# Designing an antibody Fv against a PqqD family protein

Target, a PqqD family protein from an Omnitrophica bacterium: MEKQERVSLDAIYAPSQDVLAKEIQGELVIIPITAGTVDLENEFFKLNGTSKAVWDKLNGRKTLRELAGELQLQFAAPVKPIERDLLELVEELLRRRMLVAVNRT

Starting Fv, with heavy and light chains each numbered sequentially: VH: QVHLVQSGAEVKKPGASVKVSCKASGYIFTNREFHWVRQAPGQRLEWMGWISVRDGSTRYSQKFQDRVTITRDTSASTAYMELSSLRSEDTAVYYCALITIPSSTTKKAIWGQGTMVTVSS VL: DIVMTQSPDSLAVSLGERATINCKSSQNVYNLFSENNRLAWYQQKPGQPPKLLFYWASTRASGVPDRFSGSGSGTDFTLTISSLQAEDVAVYYCHQDYAYPYTFGGGTKVEIK

Co-folded model of the target and the binder:
Amino acid sequence: MEKQERVSLDAIYAPSQDVLAKEIQGELVIIPITAGTVDLENEFFKLNGTSKAVWDKLNGRKTLRELAGELQLQFAAPVKPIERDLLELVEELLRRRMLVAVNRT
Amino acid sequence: QVHLVQSGAEVKKPGASVKVSCKASGYIFTNREFHWVRQAPGQRLEWMGWISVRDGSTRYSQKFQDRVTITRDTSASTAYMELSSLRSEDTAVYYCALITIPSSTTKKAIWGQGTMVTVSS
Amino acid sequence: DIVMTQSPDSLAVSLGERATINCKSSQNVYNLFSENNRLAWYQQKPGQPPKLLFYWASTRASGVPDRFSGSGSGTDFTLTISSLQAEDVAVYYCHQDYAYPYTFGGGTKVEIK
Repeated sequence: MEKQERVSLDAIYAPSQDVLAKEIQGELVIIPITAGTVDLENEFFKLNGTSKAVWDKLNGRKTLRELAGELQLQFAAPVKPIERDLLELVEELLRRRMLVAVNRT
Repeated sequence: QVHLVQSGAEVKKPGASVKVSCKASGYIFTNREFHWVRQAPGQRLEWMGWISVRDGSTRYSQKFQDRVTITRDTSASTAYMELSSLRSEDTAVYYCALITIPSSTTKKAIWGQGTMVTVSS
Repeated sequence: DIVMTQSPDSLAVSLGERATINCKSSQNVYNLFSENNRLAWYQQKPGQPPKLLFYWASTRASGVPDRFSGSGSGTDFTLTISSLQAEDVAVYYCHQDYAYPYTFGGGTKVEIK
């Protein structure tokens, strides 16, 4: 039985080795290196100021729960909405194969 | 221009299953999801789940998760929704919609014509 | 689940008059990282599928006439038809795609008085 992996606040994530990230005018653009057919609307993923800050923290060293705590301090916002919004962003990056789950260490 | 054409109306008995198809004509950008939404007579729209065009990943409403399966055939540009263990309360029009992912810079939504599913005892 | 509450349930408006439809969400639908409200408006005419009118509360979908406007903040949102026309007779739904399960309001039926 095949189950879809769910994003977890207690998991650790890092950038895929198969993407490039380039900053253009304050936005981060993530581009697949080894993807198949390039779809101009789909193959570039743009991160704005707040989501770019999240990407910079996704380095394989901390759980999403720990990152949400750091983001709470950085944005002075309630942690529960941050956790929800973070899970959505990370799920999308995983679906695009721009993040990978890191085995626990 | 993408158009969605759904399979025809179905009449089912309680306990049966139904599988509705949704065929896209035209090019489908990979930053889209096929959503399934139903509407019982005189009631609000109810979201059931989606399947990603890019990778076939799925998300289901918890209400339907034990009974709904959303699949796709990429070679036929077709999404499917199968609802099992039908009850009379499942009588509704079932819509597919091709909707841009939430992180996109714009939102587009294209809806199929709907498929009436009637569950009668 | 996020409950979407629309008011009024139905609305009768003379041709050329303003129609105002309200939607309240039971939770804030603003996403910090996409920096927008995850609130959409749909129009549904009898026997037809829904049509997207507005997304992100105030962003107009392609092909939607200028007489429609969307506004709101926090948990309170409004769809306005500044000068009702015959083709605007429909049921209007608000919809959130902030948190699963995605949910719709109960609808507001707009009729000509």

All structures and outcomes here were computed by prediction, and none was measured in an experiment.

## Variant 1

The heavy chain received R to L at position 32 and E to F at position 33. R32 had formed a salt bridge with target E41, and E33 another with target R95.

Predicted binding was improved, and this became the best design so far. L32 made no steady contact, while F33 packed against R95. An aromatic ring can suit arginine's flat, charged end, which may explain the gain, although the replacements were not tested separately.

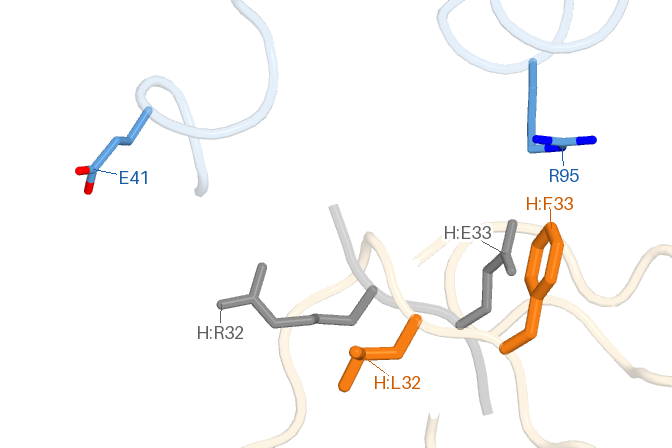
Heavy R32L and E33F with target E41 and R95, showing old side chains in gray, new ones in orange and target residues in blue. These views use one predicted model apiece and draw its polar contacts as dashes; some don't hold up in repeat predictions, and the text doesn't count them.

## Variant 2

S to F at heavy position 57 was paired with E to V at light position 35. S57 had only grazed target R95, whereas E35 had hydrogen-bonded to target T50, including its backbone.

Predicted binding was greatly reduced. F57 lay against target Q4 and V35 against target N48. Valine's side chain cannot hydrogen-bond, so losing the T50 bonds was a plausible cause, though the bulky F57 may have contributed.

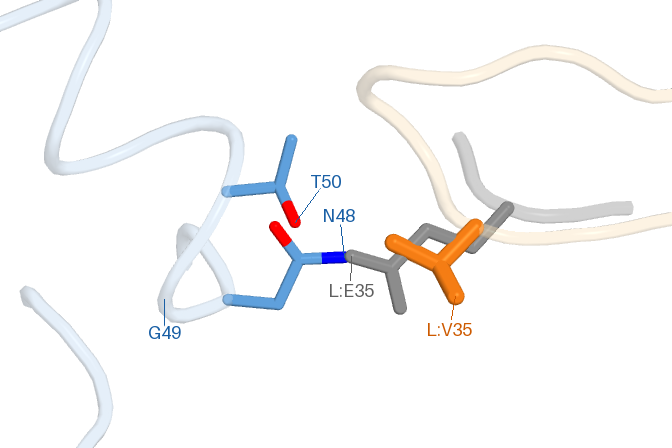
Light E35V with target N48, G49 and T50.

## Variant 3

The heavy chain received Y to L at position 27 and F to Y at position 29. Neither residue had a steady target contact in the best design so far.

The pair left predicted binding essentially unchanged and was not kept. L27 still made no lasting contact and Y29 only brushed target E41, suggesting that both lay at the margin of the interface.

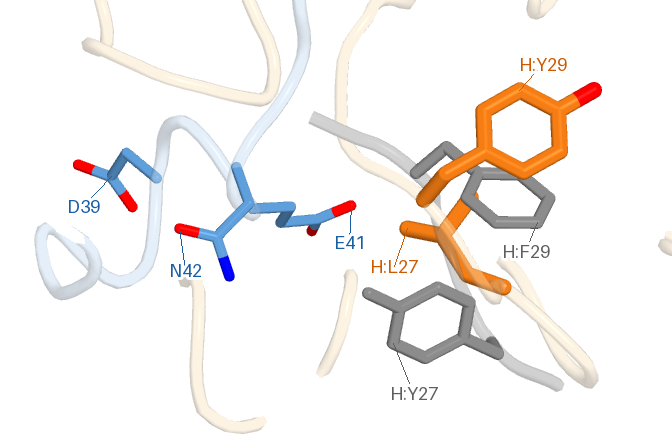
Heavy Y27L and F29Y with target D39, E41 and N42.

## Variant 4

The replacement was A to T at light position 99, where alanine had lightly touched target R84.

Predicted binding was about unchanged, so A99 stayed. Threonine reached R84 just as faintly, and its hydroxyl apparently found no useful partner.

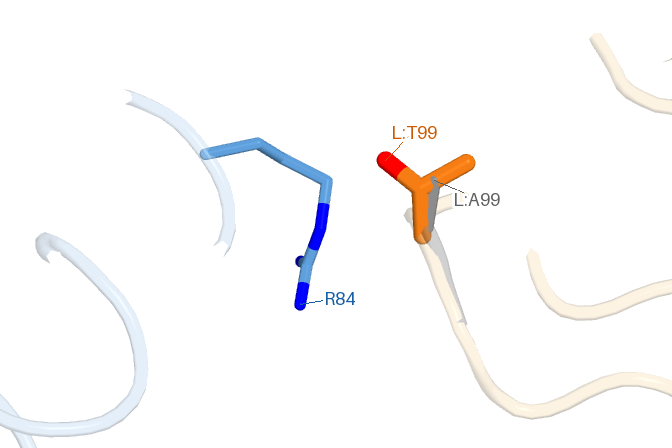
Light A99T with target R84.

## Variant 5

This variant carried L to I at light position 32. Leucine had packed against target F75 while its backbone hydrogen-bonded to target T50 and D85.

Predicted binding was reduced. I32 kept the backbone bonds but packed against target T50 and I82, leaving F75 to light F33. Isoleucine branches closer to the backbone than leucine, and that shape probably fitted less well despite being similarly hydrophobic.

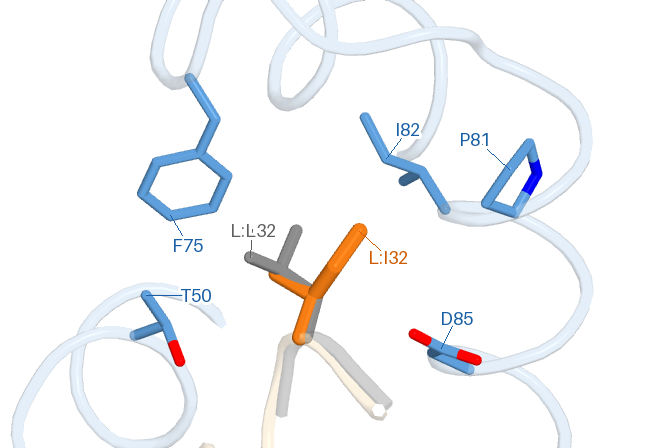
Light L32I with target T50, F75, P81, I82 and D85.

## Variant 6

T to Y at heavy position 30 accompanied L to V at light position 32. T30 had skimmed target D39 and N42, while L32 had contacted target T50, F75 and D85.

The result was greatly reduced predicted binding. Y30 only grazed N42. V32 retained F75 and the backbone bond to D85 but lost the bond to T50, and heavy S103 lost contact with target E92. Valine shares isoleucine's early branching and may have fitted poorly for the same reason, although Y30 could not be ruled out.

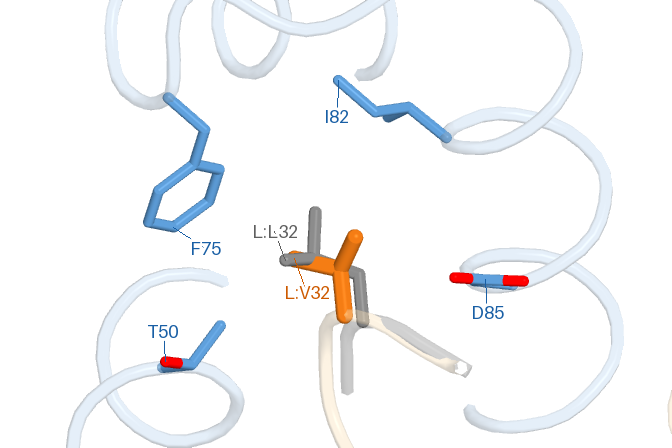
Light L32V with target T50, F75, I82 and D85.

## Variant 7

The light chain received N to G at position 31 and F to W at position 33. N31 had packed against target D85 and hydrogen-bonded to target E88. F33 had nestled among target T50, S51, V54, I82, D85, L86 and L89.

Predicted binding was greatly reduced, and the complex could not be modelled reliably. Tryptophan may have overfilled this largely hydrophobic pocket, or glycine may have loosened the loop while removing the hydrogen bond.

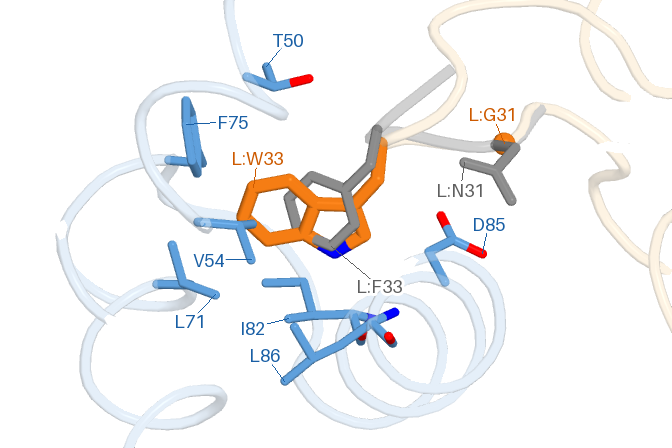
Light N31G and F33W, laid onto the earlier design's pose, with target T50, V54, L71, F75, I82, D85 and L86.

## Variant 8

The sole replacement was F to P at light position 33, the residue occupying the pocket around target V54, L86 and L89.

Predicted binding was sharply reduced, with no trustworthy placement of the antibody. Proline lacks phenylalanine's reach and constrains the backbone, so it probably emptied the pocket, distorted the loop, or both.

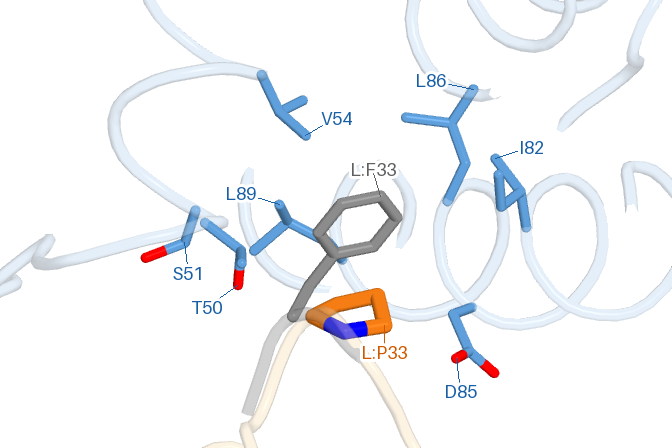
Light F33P, laid onto the earlier design's pose, with target T50, S51, V54, I82, D85, L86 and L89.

## Variant 9

This variant carried S to F at heavy position 103, in CDR-H3. Serine had touched target F45 and E92 and hydrogen-bonded to the latter.

Predicted binding was improved, making this the best design so far. F103 packed against target F45, E88, L89 and E92. Heavy T105 also reached target K46, and light E35 bonded to the backbone of target G49. Covering the hydrophobic F45 and L89, along with the glutamates' carbon stems, likely outweighed the lost hydrogen bond.

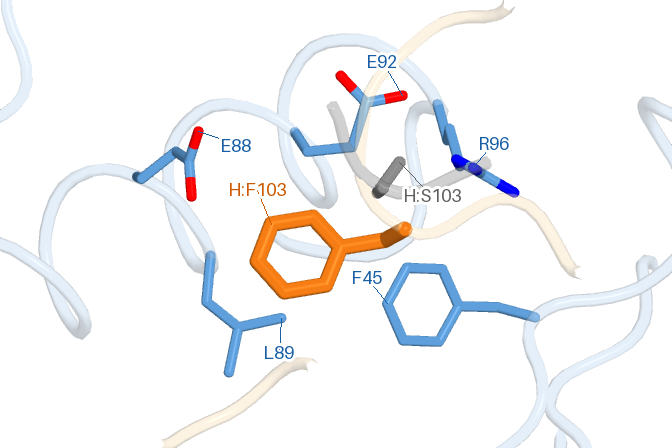
Heavy S103F with target F45, E88, L89, E92 and R96.

## Variant 10

The replacement was Y to L at light position 98. Tyrosine had packed against and hydrogen-bonded to target R84 and D85.

Predicted binding was largely unchanged, and Y98 was retained. L98 kept only the packing against R84. New polar contacts may have compensated: light N31 bonded to D85, and heavy D55 and S57 engaged target R95.

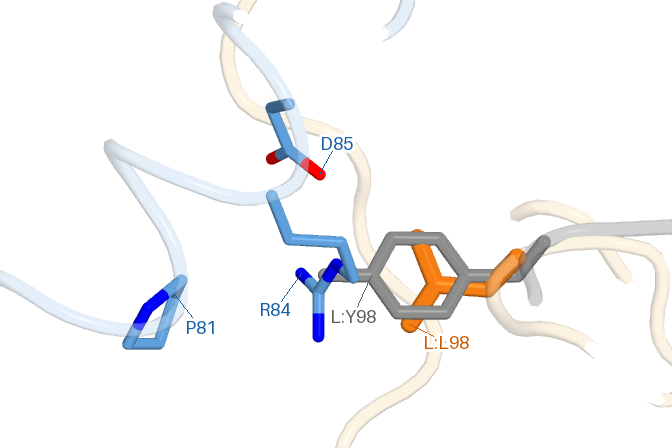
Light Y98L with target P81, R84 and D85.

## Variant 11

F to L at heavy position 103 was combined with N to H at light position 31. F103 had covered target F45, E88, L89 and E92, and N31 had contacted target D85 and E88.

Together they greatly reduced predicted binding. H31 preserved asparagine's contacts, but L103 no longer reached F45, and light F33 lost target L89. Leucine may have filled the site less well than an aromatic ring, or the larger histidine may have shifted the light-chain loop.

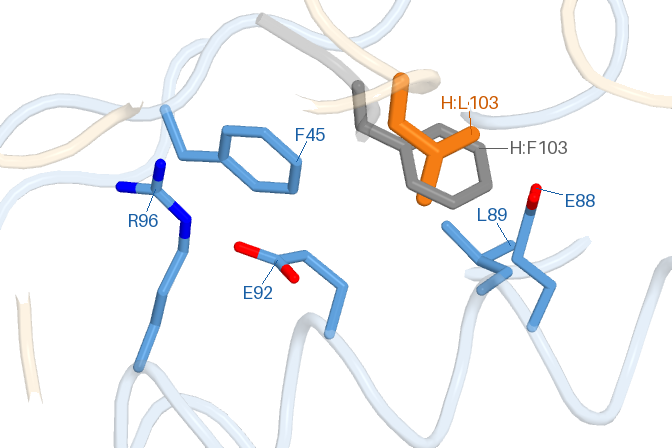
Heavy F103L with target F45, E88, L89, E92 and R96.

## Variant 12

The heavy chain received T to Q at position 30 and T to L at position 58. T30 had hydrogen-bonded to target D39, and T58 had brushed target Q4.

With predicted binding about unchanged, neither was adopted. Q30 made no steady contact, while L58 packed against target K3. Either both contacts mattered little or their effects cancelled.

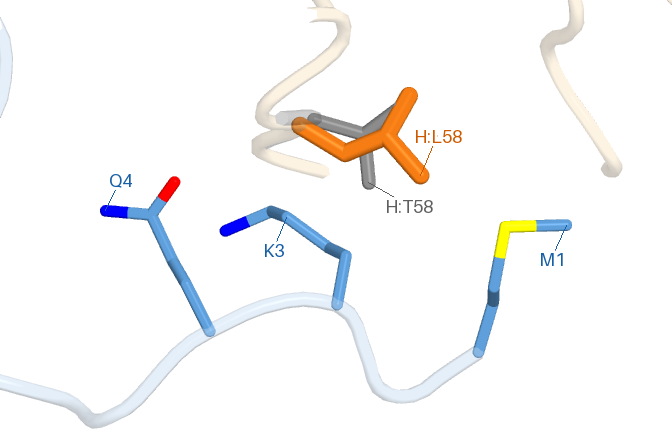
Heavy T58L with target M1, K3 and Q4.

## Variant 13

R to H at heavy position 54 came with Y to D at light position 98. R54 had packed against target R95, near the like-charged target R96. Y98 had bonded to target R84 and D85.

Predicted binding was greatly reduced. H54 scarcely reached R95. D98 formed a salt bridge with R84 but sat close to the negative D85. Since leucine had been tolerated at position 98, charge repulsion or the lost R95 packing seemed likelier causes than the absence of tyrosine.

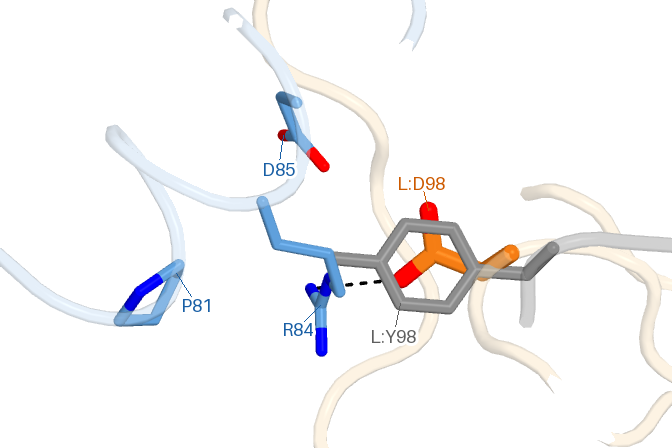
Light Y98D with target P81, R84 and D85.

## Variant 14

F to R at heavy position 29 was paired with E to Y at light position 35. F29 had grazed target D39 and E41. E35 had packed against target N48 and T50, bonding to the T50 side chain and the G49 and T50 backbone.

Predicted binding was reduced. R29 only brushed D39. Y35 kept the packing and the side-chain bond but lost the backbone bonds, and light L32 lost T50. Glutamate's carboxylate probably suited this backbone better, though R29 may have shared responsibility.

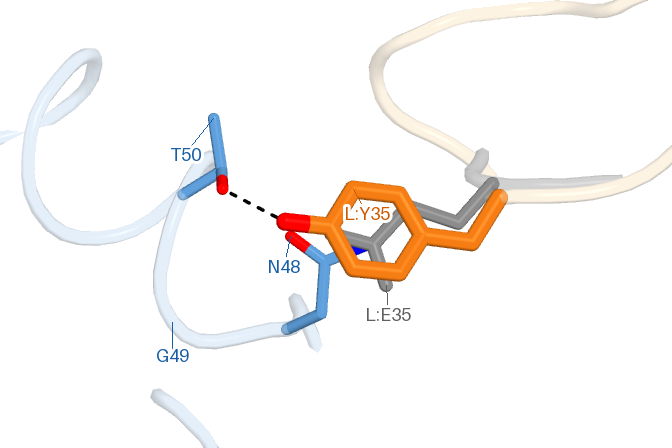
Light E35Y with target N48, G49 and T50.

## Variant 15

The heavy chain received L to R at position 32 and F to S at position 103, restoring the starting residues. L32 had no steady contact, while F103 had packed against target F45, E88, L89 and E92.

Predicted binding was reduced. R32 only grazed target E41 and did not recover its salt bridge. S103 regained its E92 hydrogen bond but lost E88 and L89. Losing the ring was the likely cause, consistent with variant 9.

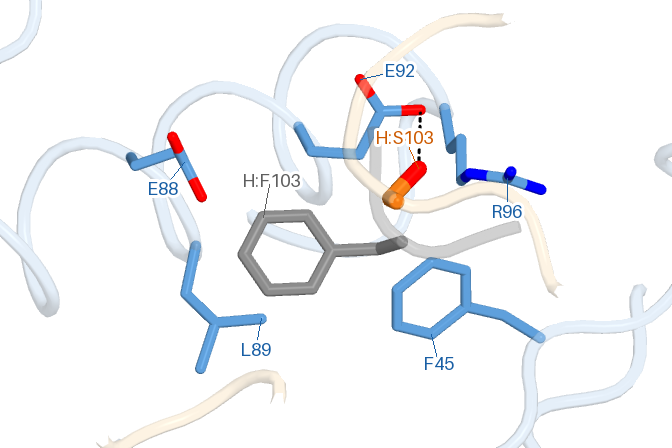
Heavy F103S with target F45, E88, L89, E92 and R96.

## The resulting design

Variant 9 was the best overall, carrying R to L at position 32, E to F at position 33 and S to F at position 103, all in the heavy chain. Its interface was modelled with confidence, and predicted binding was greatly improved over the start.

Its sequence: VH: QVHLVQSGAEVKKPGASVKVSCKASGYIFTNLFFHWVRQAPGQRLEWMGWISVRDGSTRYSQKFQDRVTITRDTSASTAYMELSSLRSEDTAVYYCALITIPFSTTKKAIWGQGTMVTVSS VL: DIVMTQSPDSLAVSLGERATINCKSSQNVYNLFSENNRLAWYQQKPGQPPKLLFYWASTRASGVPDRFSGSGSGTDFTLTISSLQAEDVAVYYCHQDYAYPYTFGGGTKVEIK

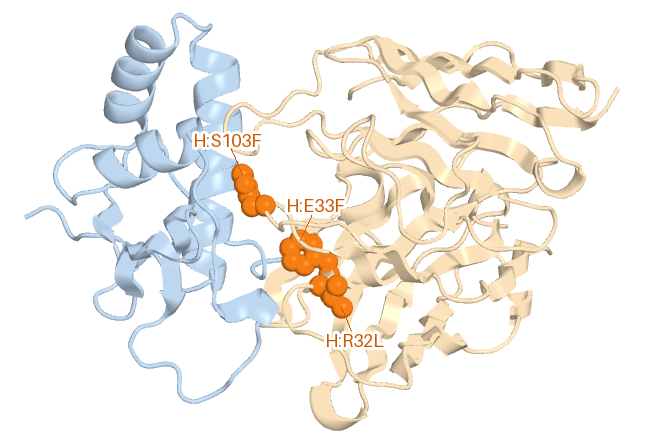
The whole final complex, with the target pale blue, the binder pale orange and side chains that differ from the start as orange spheres.

## What this target wants from a binder

The predictions favored phenylalanine at light position 33, in the pocket around target V54, L86 and L89, and at heavy position 103, over target F45 and L89. They also favored leucine at light position 32, against target F75. Paired replacements gave less direct support to phenylalanine at heavy position 33 and arginine at heavy position 54, both against target R95, and to asparagine at light position 31, bonding to target E88. The same held for glutamate at light position 35, bonding to target G49 and T50.

The predictions disfavored proline at light position 33 and early-branching side chains at light position 32. Tryptophan at light position 33, leucine at heavy position 103 and a negative charge beside target D85 also looked worth avoiding, though none was tested alone. Throughout, a well-fitted hydrophobic side chain or a bond to the target's backbone appeared more valuable than an extra salt bridge.